# Nanobody substitutions against an HNH domain-containing protein

The target is an HNH domain-containing protein from Nostocales; the sequence shown may be one domain of it.

Target sequence: MLTKKICIEYYGINCYVCGFNFEKFYGEIGQGFTHIHHLISLSQINQEYEVYPVQDLRPVCPNCHAMIHRKNPPYTIEQIKNILE

Starting nanobody (VHH): QVQLVESGGGVVQPGRSLRLSCAASGSIRHINSMGWYRQAPGKQRELVASIYSVFGFTNYADSVKGRFTISRDNSKNTMYLQMNSLKPEDTAVYYCYAEKMNYEPDKPLTFKDYWGQGTQVTVSS

The two are predicted to dock like this:
Amino acid sequence: MLTKKICIEYYGINCYVCGFNFEKFYGEIGQGFTHIHHLISLSQINQEYEVYPVQDLRPVCPNCHAMIHRKNPPYTIEQIKNILE
Amino acid sequence: QVQLVESGGGVVQPGRSLRLSCAASGSIRHINSMGWYRQAPGKQRELVASIYSVFGFTNYADSVKGRFTISRDNSKNTMYLQMNSLKPEDTAVYYCYAEKMNYEPDKPLTFKDYWGQGTQVTVSS
Repeated sequence: MLTKKICIEYYGINCYVCGFNFEKFYGEIGQGFTHIHHLISLSQINQEYEVYPVQDLRPVCPNCHAMIHRKNPPYTIEQIKNILE
Repeated sequence: QVQLVESGGGVVQPGRSLRLSCAASGSIRHINSMGWYRQAPGKQRELVASIYSVFGFTNYADSVKGRFTISRDNSKNTMYLQMNSLKPEDTAVYYCYAEKMNYEPDKPLTFKDYWGQGTQVTVSS
């Protein structure tokens, strides 16, 4: 909860991949809405993991979030941005 | 470094149509959205229509819904506003705009707006 809030405060609410803003398109129902993507797979960590919201988290829309996970290991932010070119 | 050039404005009678064009050039990668604002004399500039690059989602002011259509031709880097059933209330200077997303890894996104010079639309009998 706190880590998501810090992530959004730092990066903003727009999708970090494609720039989509739910409030701008959907109005009030979209206010504050985003998914949170972990840059580091939690399954790849074999010791206690500390989440650093600015380093480890990015806000992404549900569509980009789903596309990131279409392969294993997931696409990087840069890879998905390049595909959307 | 994005240049926007509007065309297609003019004087027409009520009920007629006009089509505005906005040609984009320069550093046009990562344009997040494009659209049209208008400003009538003595009034605030208001959004008319916008189109997102992602999925082509559109948004319209209530006053123009059903009469105006925004579209984009990516092969020509040109956006259009088809304005049908024009009313005297549509009289304004129409401005093309583009919002460009600037990305730097591990830093917040920033956005910069670019504006065209405006094209006059006058609807009068």

Every structure and every binding outcome here is computed by structure prediction; none has been measured.

## 1. Ser50→Arg with Phe57→Leu

The mutant carrying Ser50→Arg and Phe57→Leu, both in CDR2 (numbered straight along the chain), ranks better than the starting design and becomes the template. Ser50 has no steady target contact, while Arg50 just reaches the target's Lys24. Phe57 rests on the target's Phe20 and Phe25, and Leu57 keeps both. Leucine is smaller but still greasy, which probably suits these aromatic rings. The two substitutions arrive together, so neither earns the credit alone.

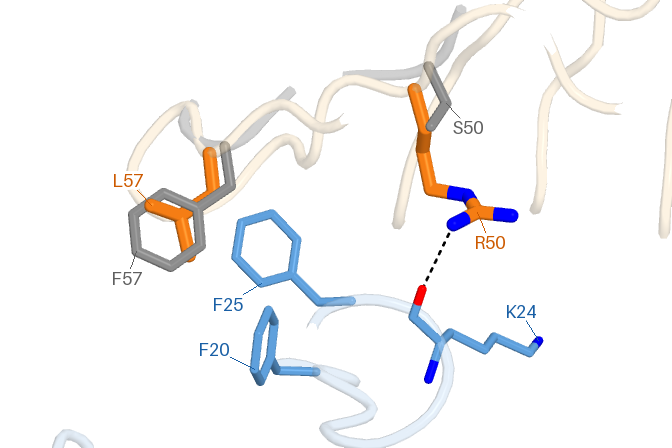
Close-up of Ser50→Arg and Phe57→Leu with target residues Phe20, Lys24 and Phe25; the old side chains are gray, the new ones orange and the target's residues blue. Only one of the repeated predictions is pictured each time, with dashes for its possible hydrogen bonds; some don't hold up in repeat predictions, and the text doesn't count them.

## 2. Glu104→Tyr with Pro108→Phe

With Glu104→Tyr and Pro108→Phe in CDR3, the mutant is expected to be a far weaker binder, and the template stays as it is. In the template, Glu104 hydrogen-bonds through its backbone to the target's Tyr16, and Pro108 lies against the target's Tyr10. The mutant has no dependable predicted placement, so its contacts cannot be read. Two bulky aromatic side chains may be too large for this stretch of the loop, though the pair does not show which one does the harm.

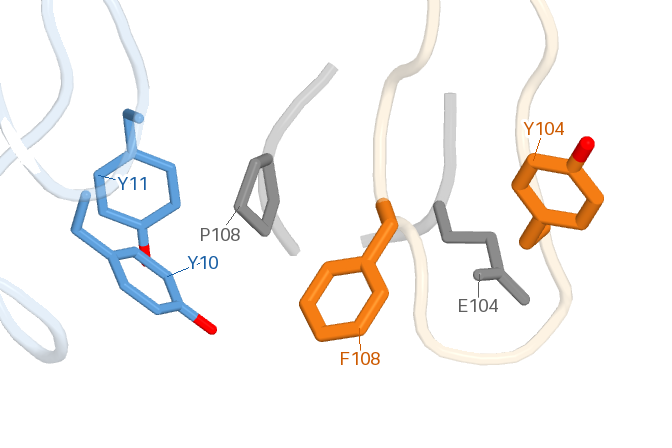
Close-up of Glu104→Tyr and Pro108→Phe, with the mutant laid onto the earlier design's pose, near target residues Tyr10 and Tyr11.

## 3. Val54→Ile

Val54→Ile, in CDR2, leaves predicted affinity about the same, and valine stays in the template. Val54 sits against the target's Cys18; Ile54 keeps that contact and adds the target's Leu84. The two side chains are similarly greasy and differ little in size, which plausibly explains why the extra contact changes so little.

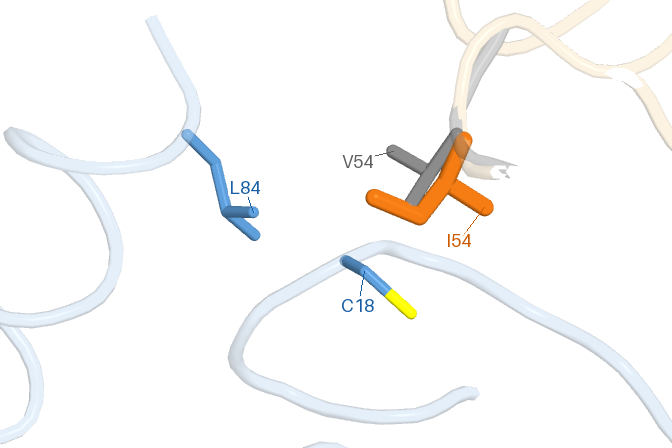
Close-up of Val54→Ile with target residues Cys18 and Leu84.

## 4. Lys107→Asp

Predicted affinity falls sharply with Lys107→Asp in CDR3, and the substitution is dropped. Lys107 meets the target's Tyr16 through a backbone hydrogen bond, with no recorded role for its side chain. The mutant gives no trustworthy pose. The substitution reverses the charge, but since the known contact belongs to the backbone, the contacts do not explain the size of the loss.

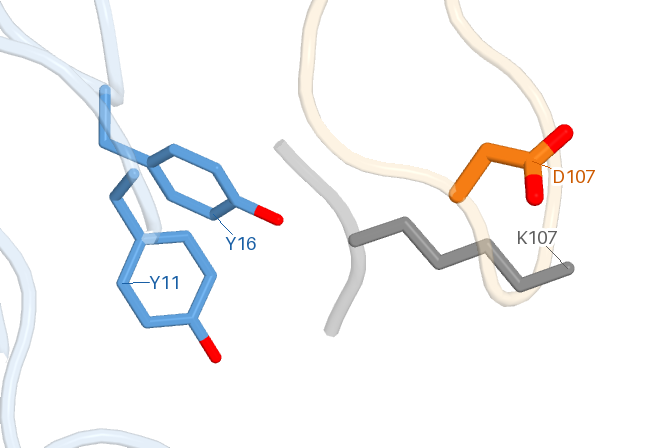
Close-up of Lys107→Asp, with the mutant laid onto the earlier design's pose, near target residues Tyr11 and Tyr16.

## 5. Asp106→Pro

The Asp106→Pro mutant, also changed in CDR3, ranks far worse, so the template keeps its aspartate. Asp106 does two jobs: its backbone hydrogen-bonds to the target's Tyr16, and its side chain forms a salt bridge with the target's Arg58. Proline has no charge to pair with that arginine, a likely contributor to the loss. The prediction no longer settles on one arrangement, so the new contacts remain unknown.

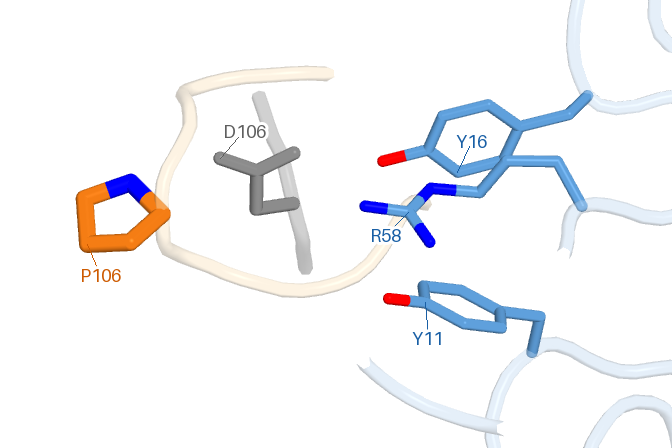
Close-up of Asp106→Pro, with the mutant laid onto the earlier design's pose, near target residues Tyr11, Tyr16 and Arg58.

## 6. Asn32→Pro

Asn32→Pro, in CDR1, makes almost no difference to the predicted ranking, and the template retains asparagine. Asn32 lies against the target's Gly19, and Pro32 does the same. At this stage the asparagine side chain makes no recorded hydrogen bond, so the swap probably costs little.

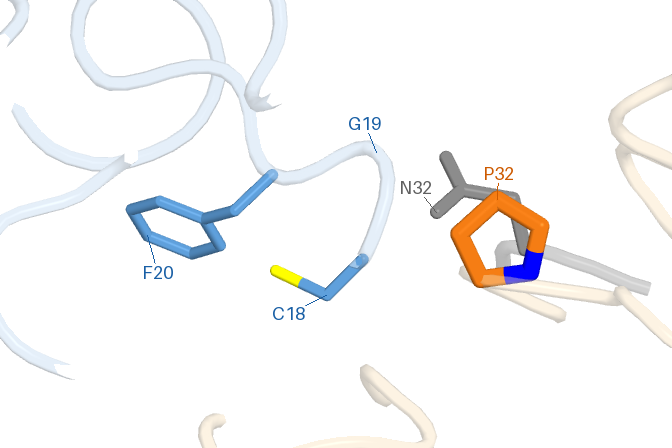
Close-up of Asn32→Pro with target residues Cys18, Gly19 and Phe20.

## 7. Val54→Met with Pro108→Lys

Combining Val54→Met in CDR2 with Pro108→Lys in CDR3 gives a poorer predicted binder, and neither substitution is kept. Met54 holds the target's Cys18 and adds Leu84. Lys108 leaves the target's Tyr10 for neighboring Tyr11, while the binder's Phe111 gains contact with the target's Gly19. Replacing compact, uncharged proline with a long, charged side chain may disturb the fit, but the pairing leaves the blame unassigned.

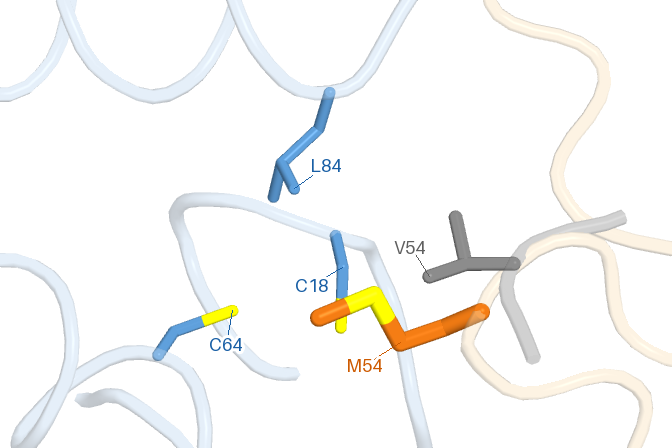
Close-up of Val54→Met with target residues Cys18, Cys64 and Leu84.

## 8. Tyr52→Ala

Tyr52→Ala, in CDR2, ranks far better and enters the template. Tyr52 lies on the target's Phe20 and Phe25, and even the small Ala52 still touches both. Around it, the binder's Asn32 side chain gains a hydrogen bond to the backbone of the target's Gly19, and Arg50 now rests on the target's Lys24 and Phe25. The likely reason is size: a smaller residue may relieve crowding and let its neighbors settle closer.

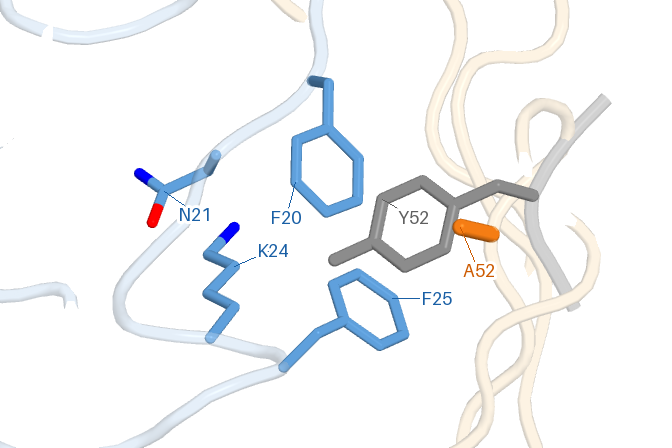
Close-up of Tyr52→Ala with target residues Phe20, Asn21, Lys24 and Phe25.

## 9. Arg29→Glu with Asn59→Thr

The mutant with Arg29→Glu in CDR1 and Asn59→Thr in CDR2 is predicted to bind far more weakly, and the template is unchanged. Arg29 has no steady contact in this template, although in the starting design it pairs with the target's Glu85. Asn59 lies on the target's Phe25. No reliable pose emerges for the mutant. A glutamate at position 29 could be repelled by Glu85, but the threonine may matter as well.

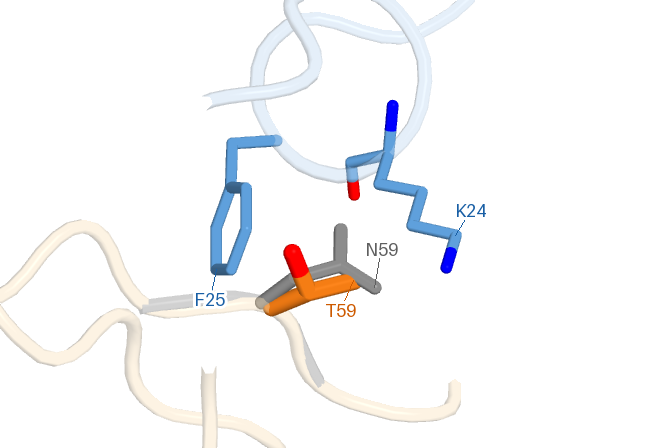
Close-up of Asn59→Thr, with the mutant laid onto the earlier design's pose, near target residues Lys24 and Phe25.

## 10. Phe55→Asn

On its own, Phe55→Asn in CDR2 lowers predicted affinity by a large margin, so phenylalanine remains. Phe55 touches the target's Phe20 and Asn63; Asn55 has no steady contact. The whole modelled pose shifts, and the binder's Asn32 loses its hydrogen bond to Gly19. Asparagine is smaller and polar, so it probably cannot replace the greasy contact with Phe20 in this setting.

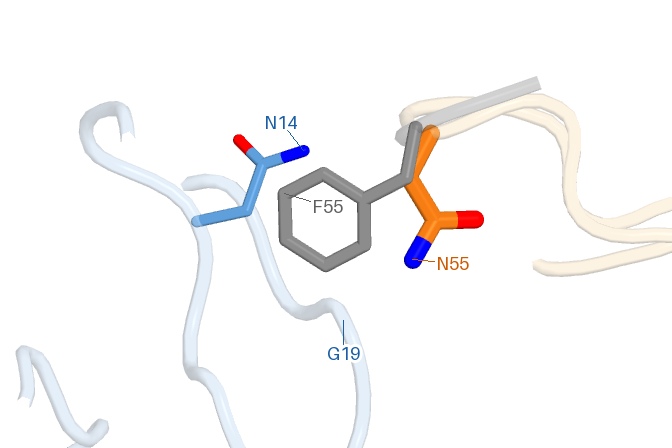
Close-up of Phe55→Asn, with the old binder laid onto the new pose, near target residues Asn14 and Gly19.

## 11. Tyr103→Ile with Pro108→Arg

Tyr103→Ile and Pro108→Arg, both in CDR3, yield a mutant that ranks far worse, and the template stands. Tyr103 touches the target's Tyr16, Ile77 and Lys81 and hydrogen-bonds to its Glu78. Ile103 keeps only Tyr16 and Lys81. Arg108 still reaches the target's Tyr10, but Glu104 loses its backbone bond to Tyr16. Isoleucine has no polar group for Glu78, a plausible part of the cost, though arginine's share is unresolved.

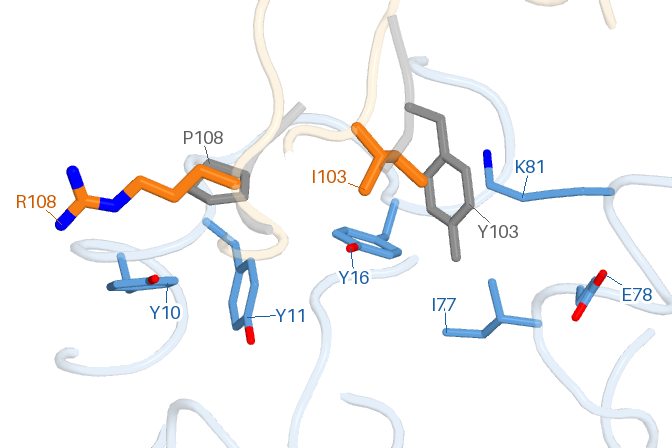
Close-up of Tyr103→Ile and Pro108→Arg with target residues Tyr10, Tyr11, Tyr16, Ile77, Glu78 and Lys81.

## 12. Arg29→Asn, His30→Lys and Asp106→Ile

This triple mutant, with Arg29→Asn and His30→Lys in CDR1 and Asp106→Ile in CDR3, is expected to be a weaker binder; nothing is carried forward. Asn29, like Arg29 here, makes no steady contact. Lys30 replaces histidine's hydrogen bond to the target's Glu85 with a salt bridge. Ile106 retains a backbone bond to Tyr16 and adds one to Tyr10, but loses the salt bridge with Arg58. That missing charge pair may outweigh the gains, although the three substitutions are not separated.

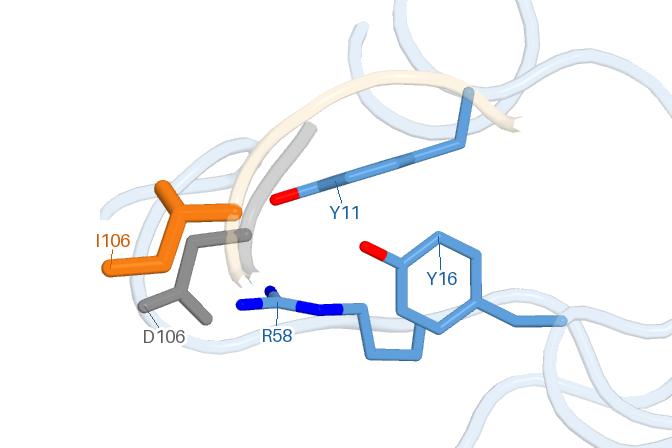
Close-up of Asp106→Ile with target residues Tyr11, Tyr16 and Arg58.

## 13. Val54→Ile, on the newer template

Repeated now that Ala52 is in place, Val54→Ile again leaves predicted affinity essentially level, and valine is retained. Both side chains touch the target's Cys18 and Phe20. With two similar greasy residues making the same contacts, a flat result is unsurprising.

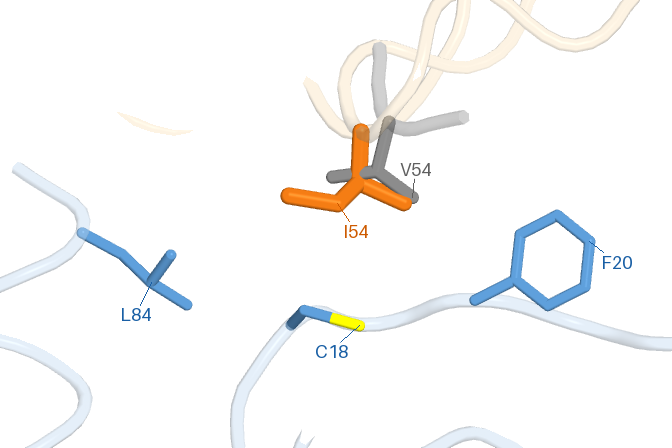
Close-up of Val54→Ile with target residues Cys18, Phe20 and Leu84.

## 14. Asn32→Leu with Met101→Tyr

Asn32→Leu in CDR1 together with Met101→Tyr in CDR3 ranks worse, leaving the template as it was. Leu32 still touches the target's Gly19 but loses the hydrogen bond that asparagine's side chain makes to its backbone. Tyr101 keeps Cys18 and adds Gly19, plus hydrogen bonds to Lys81 and the backbone of Val17. Leucine's inability to hydrogen-bond may contribute, yet the contact count alone would not foretell this result.

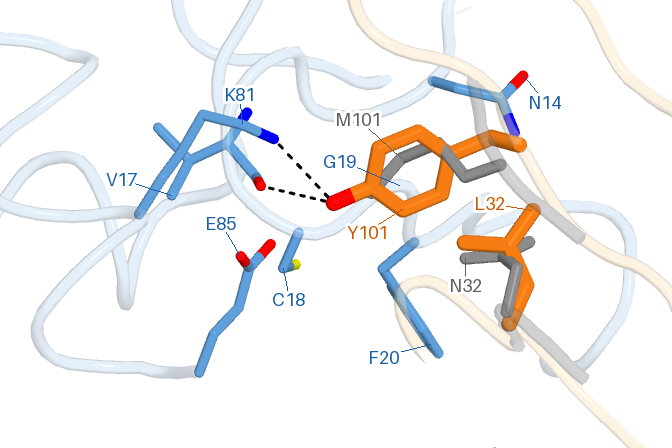
Close-up of Asn32→Leu and Met101→Tyr with target residues Asn14, Val17, Cys18, Gly19, Phe20, Lys81 and Glu85.

## 15. Ser33→Leu, Val54→Ile and Phe55→Asn

Together, Ser33→Leu in CDR1 and Val54→Ile and Phe55→Asn in CDR2 give a better predicted binder, and all three join the template. Ser33 has no steady contact, whereas Leu33 rests on the target's Phe25. Ile54 keeps Cys18 and Phe20 and adds Leu84. Asn55 holds on to Phe20 but gives up Asn63. Added greasy contact from Leu33 may offset what Phe55 gave, but Leu33 is never tried alone, so this remains a guess.

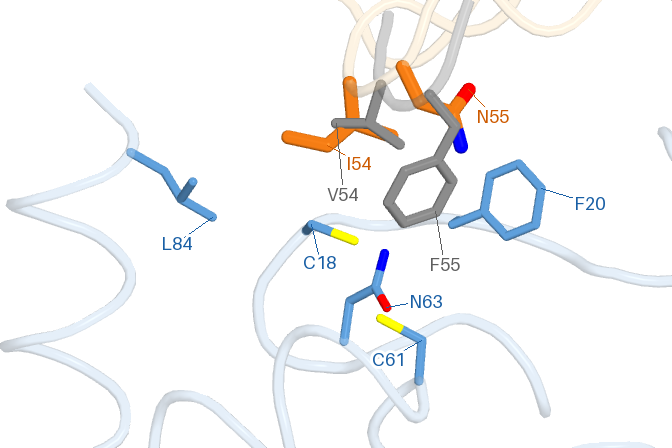
Close-up of Val54→Ile and Phe55→Asn with target residues Cys18, Phe20, Cys61, Asn63 and Leu84.

## 16. Arg29→Asn with Asn32→Leu

The CDR1 pair Arg29→Asn and Asn32→Leu sends the predicted ranking down steeply, and the template keeps both original residues. Arg29 now forms a salt bridge with the target's Glu85, and Asn32's side chain hydrogen-bonds to the backbone of Gly19. Asparagine lacks the charge for the first contact and leucine the polarity for the second. Either loss could matter; the mutant's own pose is too uncertain to tell.

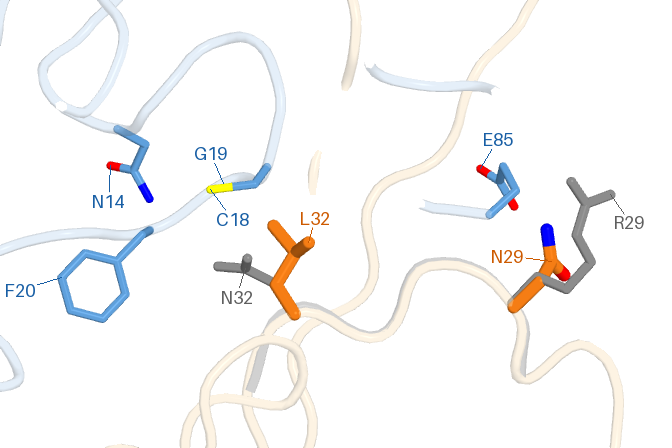
Close-up of Arg29→Asn and Asn32→Leu, with the mutant laid onto the earlier design's pose, near target residues Asn14, Cys18, Gly19, Phe20 and Glu85.

## 17. Arg50→Gly

Arg50→Gly, in CDR2, hardly moves predicted affinity, and arginine stays in the template. Arg50 contacts the target's Lys24 and Phe25 and hydrogen-bonds to the backbone of Lys24. Gly50 only grazes Phe25. However, the binder's Asn59 side chain picks up a hydrogen bond to that same Lys24 backbone, which may compensate.

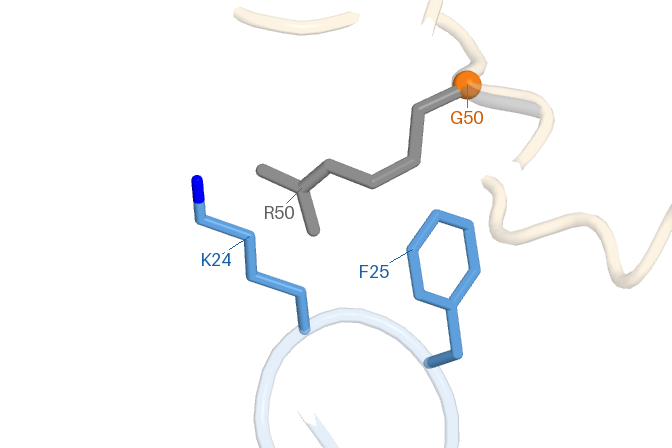
Close-up of Arg50→Gly with target residues Lys24 and Phe25.

## 18. Arg50→Pro, Ile54→Pro and Asp106→Lys

With Arg50→Pro and Ile54→Pro in CDR2 and Asp106→Lys in CDR3, the mutant ranks worse and the template does not change. Pro50 keeps Phe25 but not Lys24; Pro54 keeps Cys18 but not Phe20 or Leu84. Lys106 retains the backbone bond to Tyr16, but its positive charge cannot pair with the target's Arg58. The binder's Glu99 also loses its salt bridge with Lys24. Like charges at position 106 may hurt, though the prolines could be equally responsible.

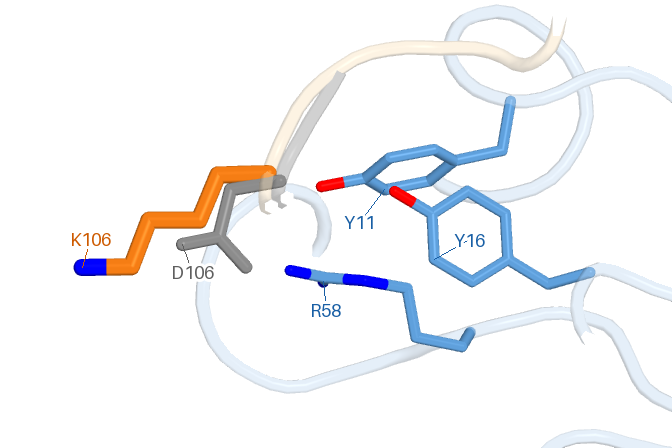
Close-up of Asp106→Lys with target residues Tyr11, Tyr16 and Arg58.

## 19. Pro105→Leu with Leu109→Gly

Pro105→Leu and Leu109→Gly, both in CDR3, make the mutant a far poorer predicted binder, and neither is adopted. Pro105 makes only slight contact with the target's Tyr16 and Glu78, while Leu109 sits firmly against Tyr16. Glycine has no side chain to fill that place, a probable weakness, but the pair is not separated and no dependable pose remains to inspect.

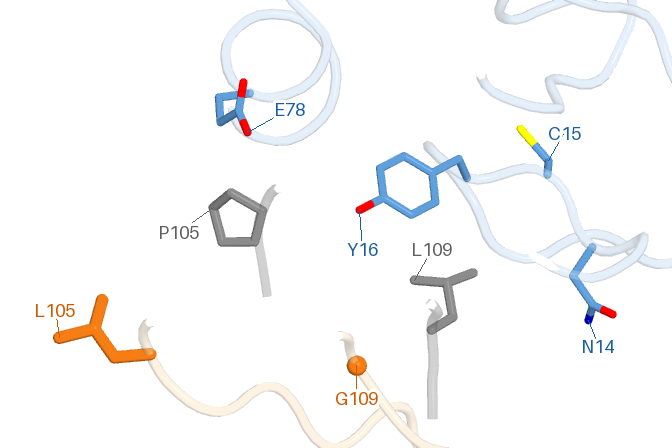
Close-up of Pro105→Leu and Leu109→Gly, with the mutant laid onto the earlier design's pose, near target residues Asn14, Cys15, Tyr16 and Glu78.

## The final design

The best design is the template from mutant 15. It differs from the start by Ser33→Leu, Ser50→Arg, Tyr52→Ala, Val54→Ile, Phe55→Asn and Phe57→Leu, and its predicted affinity is far higher than the starting design's.

Final nanobody: QVQLVESGGGVVQPGRSLRLSCAASGSIRHINLMGWYRQAPGKQRELVARIASINGLTNYADSVKGRFTISRDNSKNTMYLQMNSLKPEDTAVYYCYAEKMNYEPDKPLTFKDYWGQGTQVTVSS

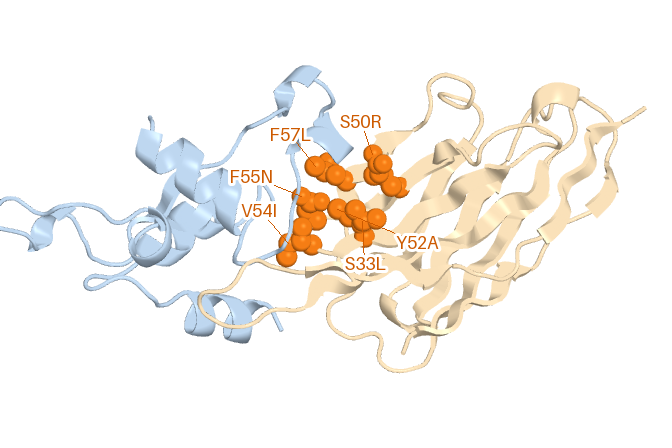
The whole final complex, with the target pale blue, the binder pale orange and the side chains that differ from the start shown as orange spheres.

## What this target wants from a binder

The predictions favor a CDR2 that meets the target's Phe20 and Phe25 with modest side chains. Alanine at 52 is the clearest gain, since it was tested alone. Leucine at 57 fits the same picture, but arrived with Arg50. Position 54 accepts valine or isoleucine equally against Cys18. Position 50 is forgiving: glycine does about as well as arginine in the later template. Asparagine at 55 depends on context, failing alone but succeeding beside Leu33 and Ile54.

In CDR1, the predictions favor a positive charge at 29 facing the target's Glu85, and a polar asparagine at 32 once it can bond to Gly19. Replacements at 29 always came with other substitutions, so that advice is tentative. So is the advice on 32, where proline was harmless in an earlier template and leucine appeared only in losing pairs.

CDR3 is the least tolerant region. Asp106 is best left negative to pair with Arg58: proline alone is very costly, and isoleucine and lysine appear only in weaker combinations. Lys107 is also best kept, although its contacts do not say why. Tyr103, with its ring and polar group, suits the patch around Tyr16 and Glu78, while Pro108 and Leu109 cover Tyr10 and Tyr16. Every mutant altering those three ranks worse, but always with a second change. The things to avoid are bulk at 52, a negative charge at 29 and, above all, casual changes between positions 103 and 109.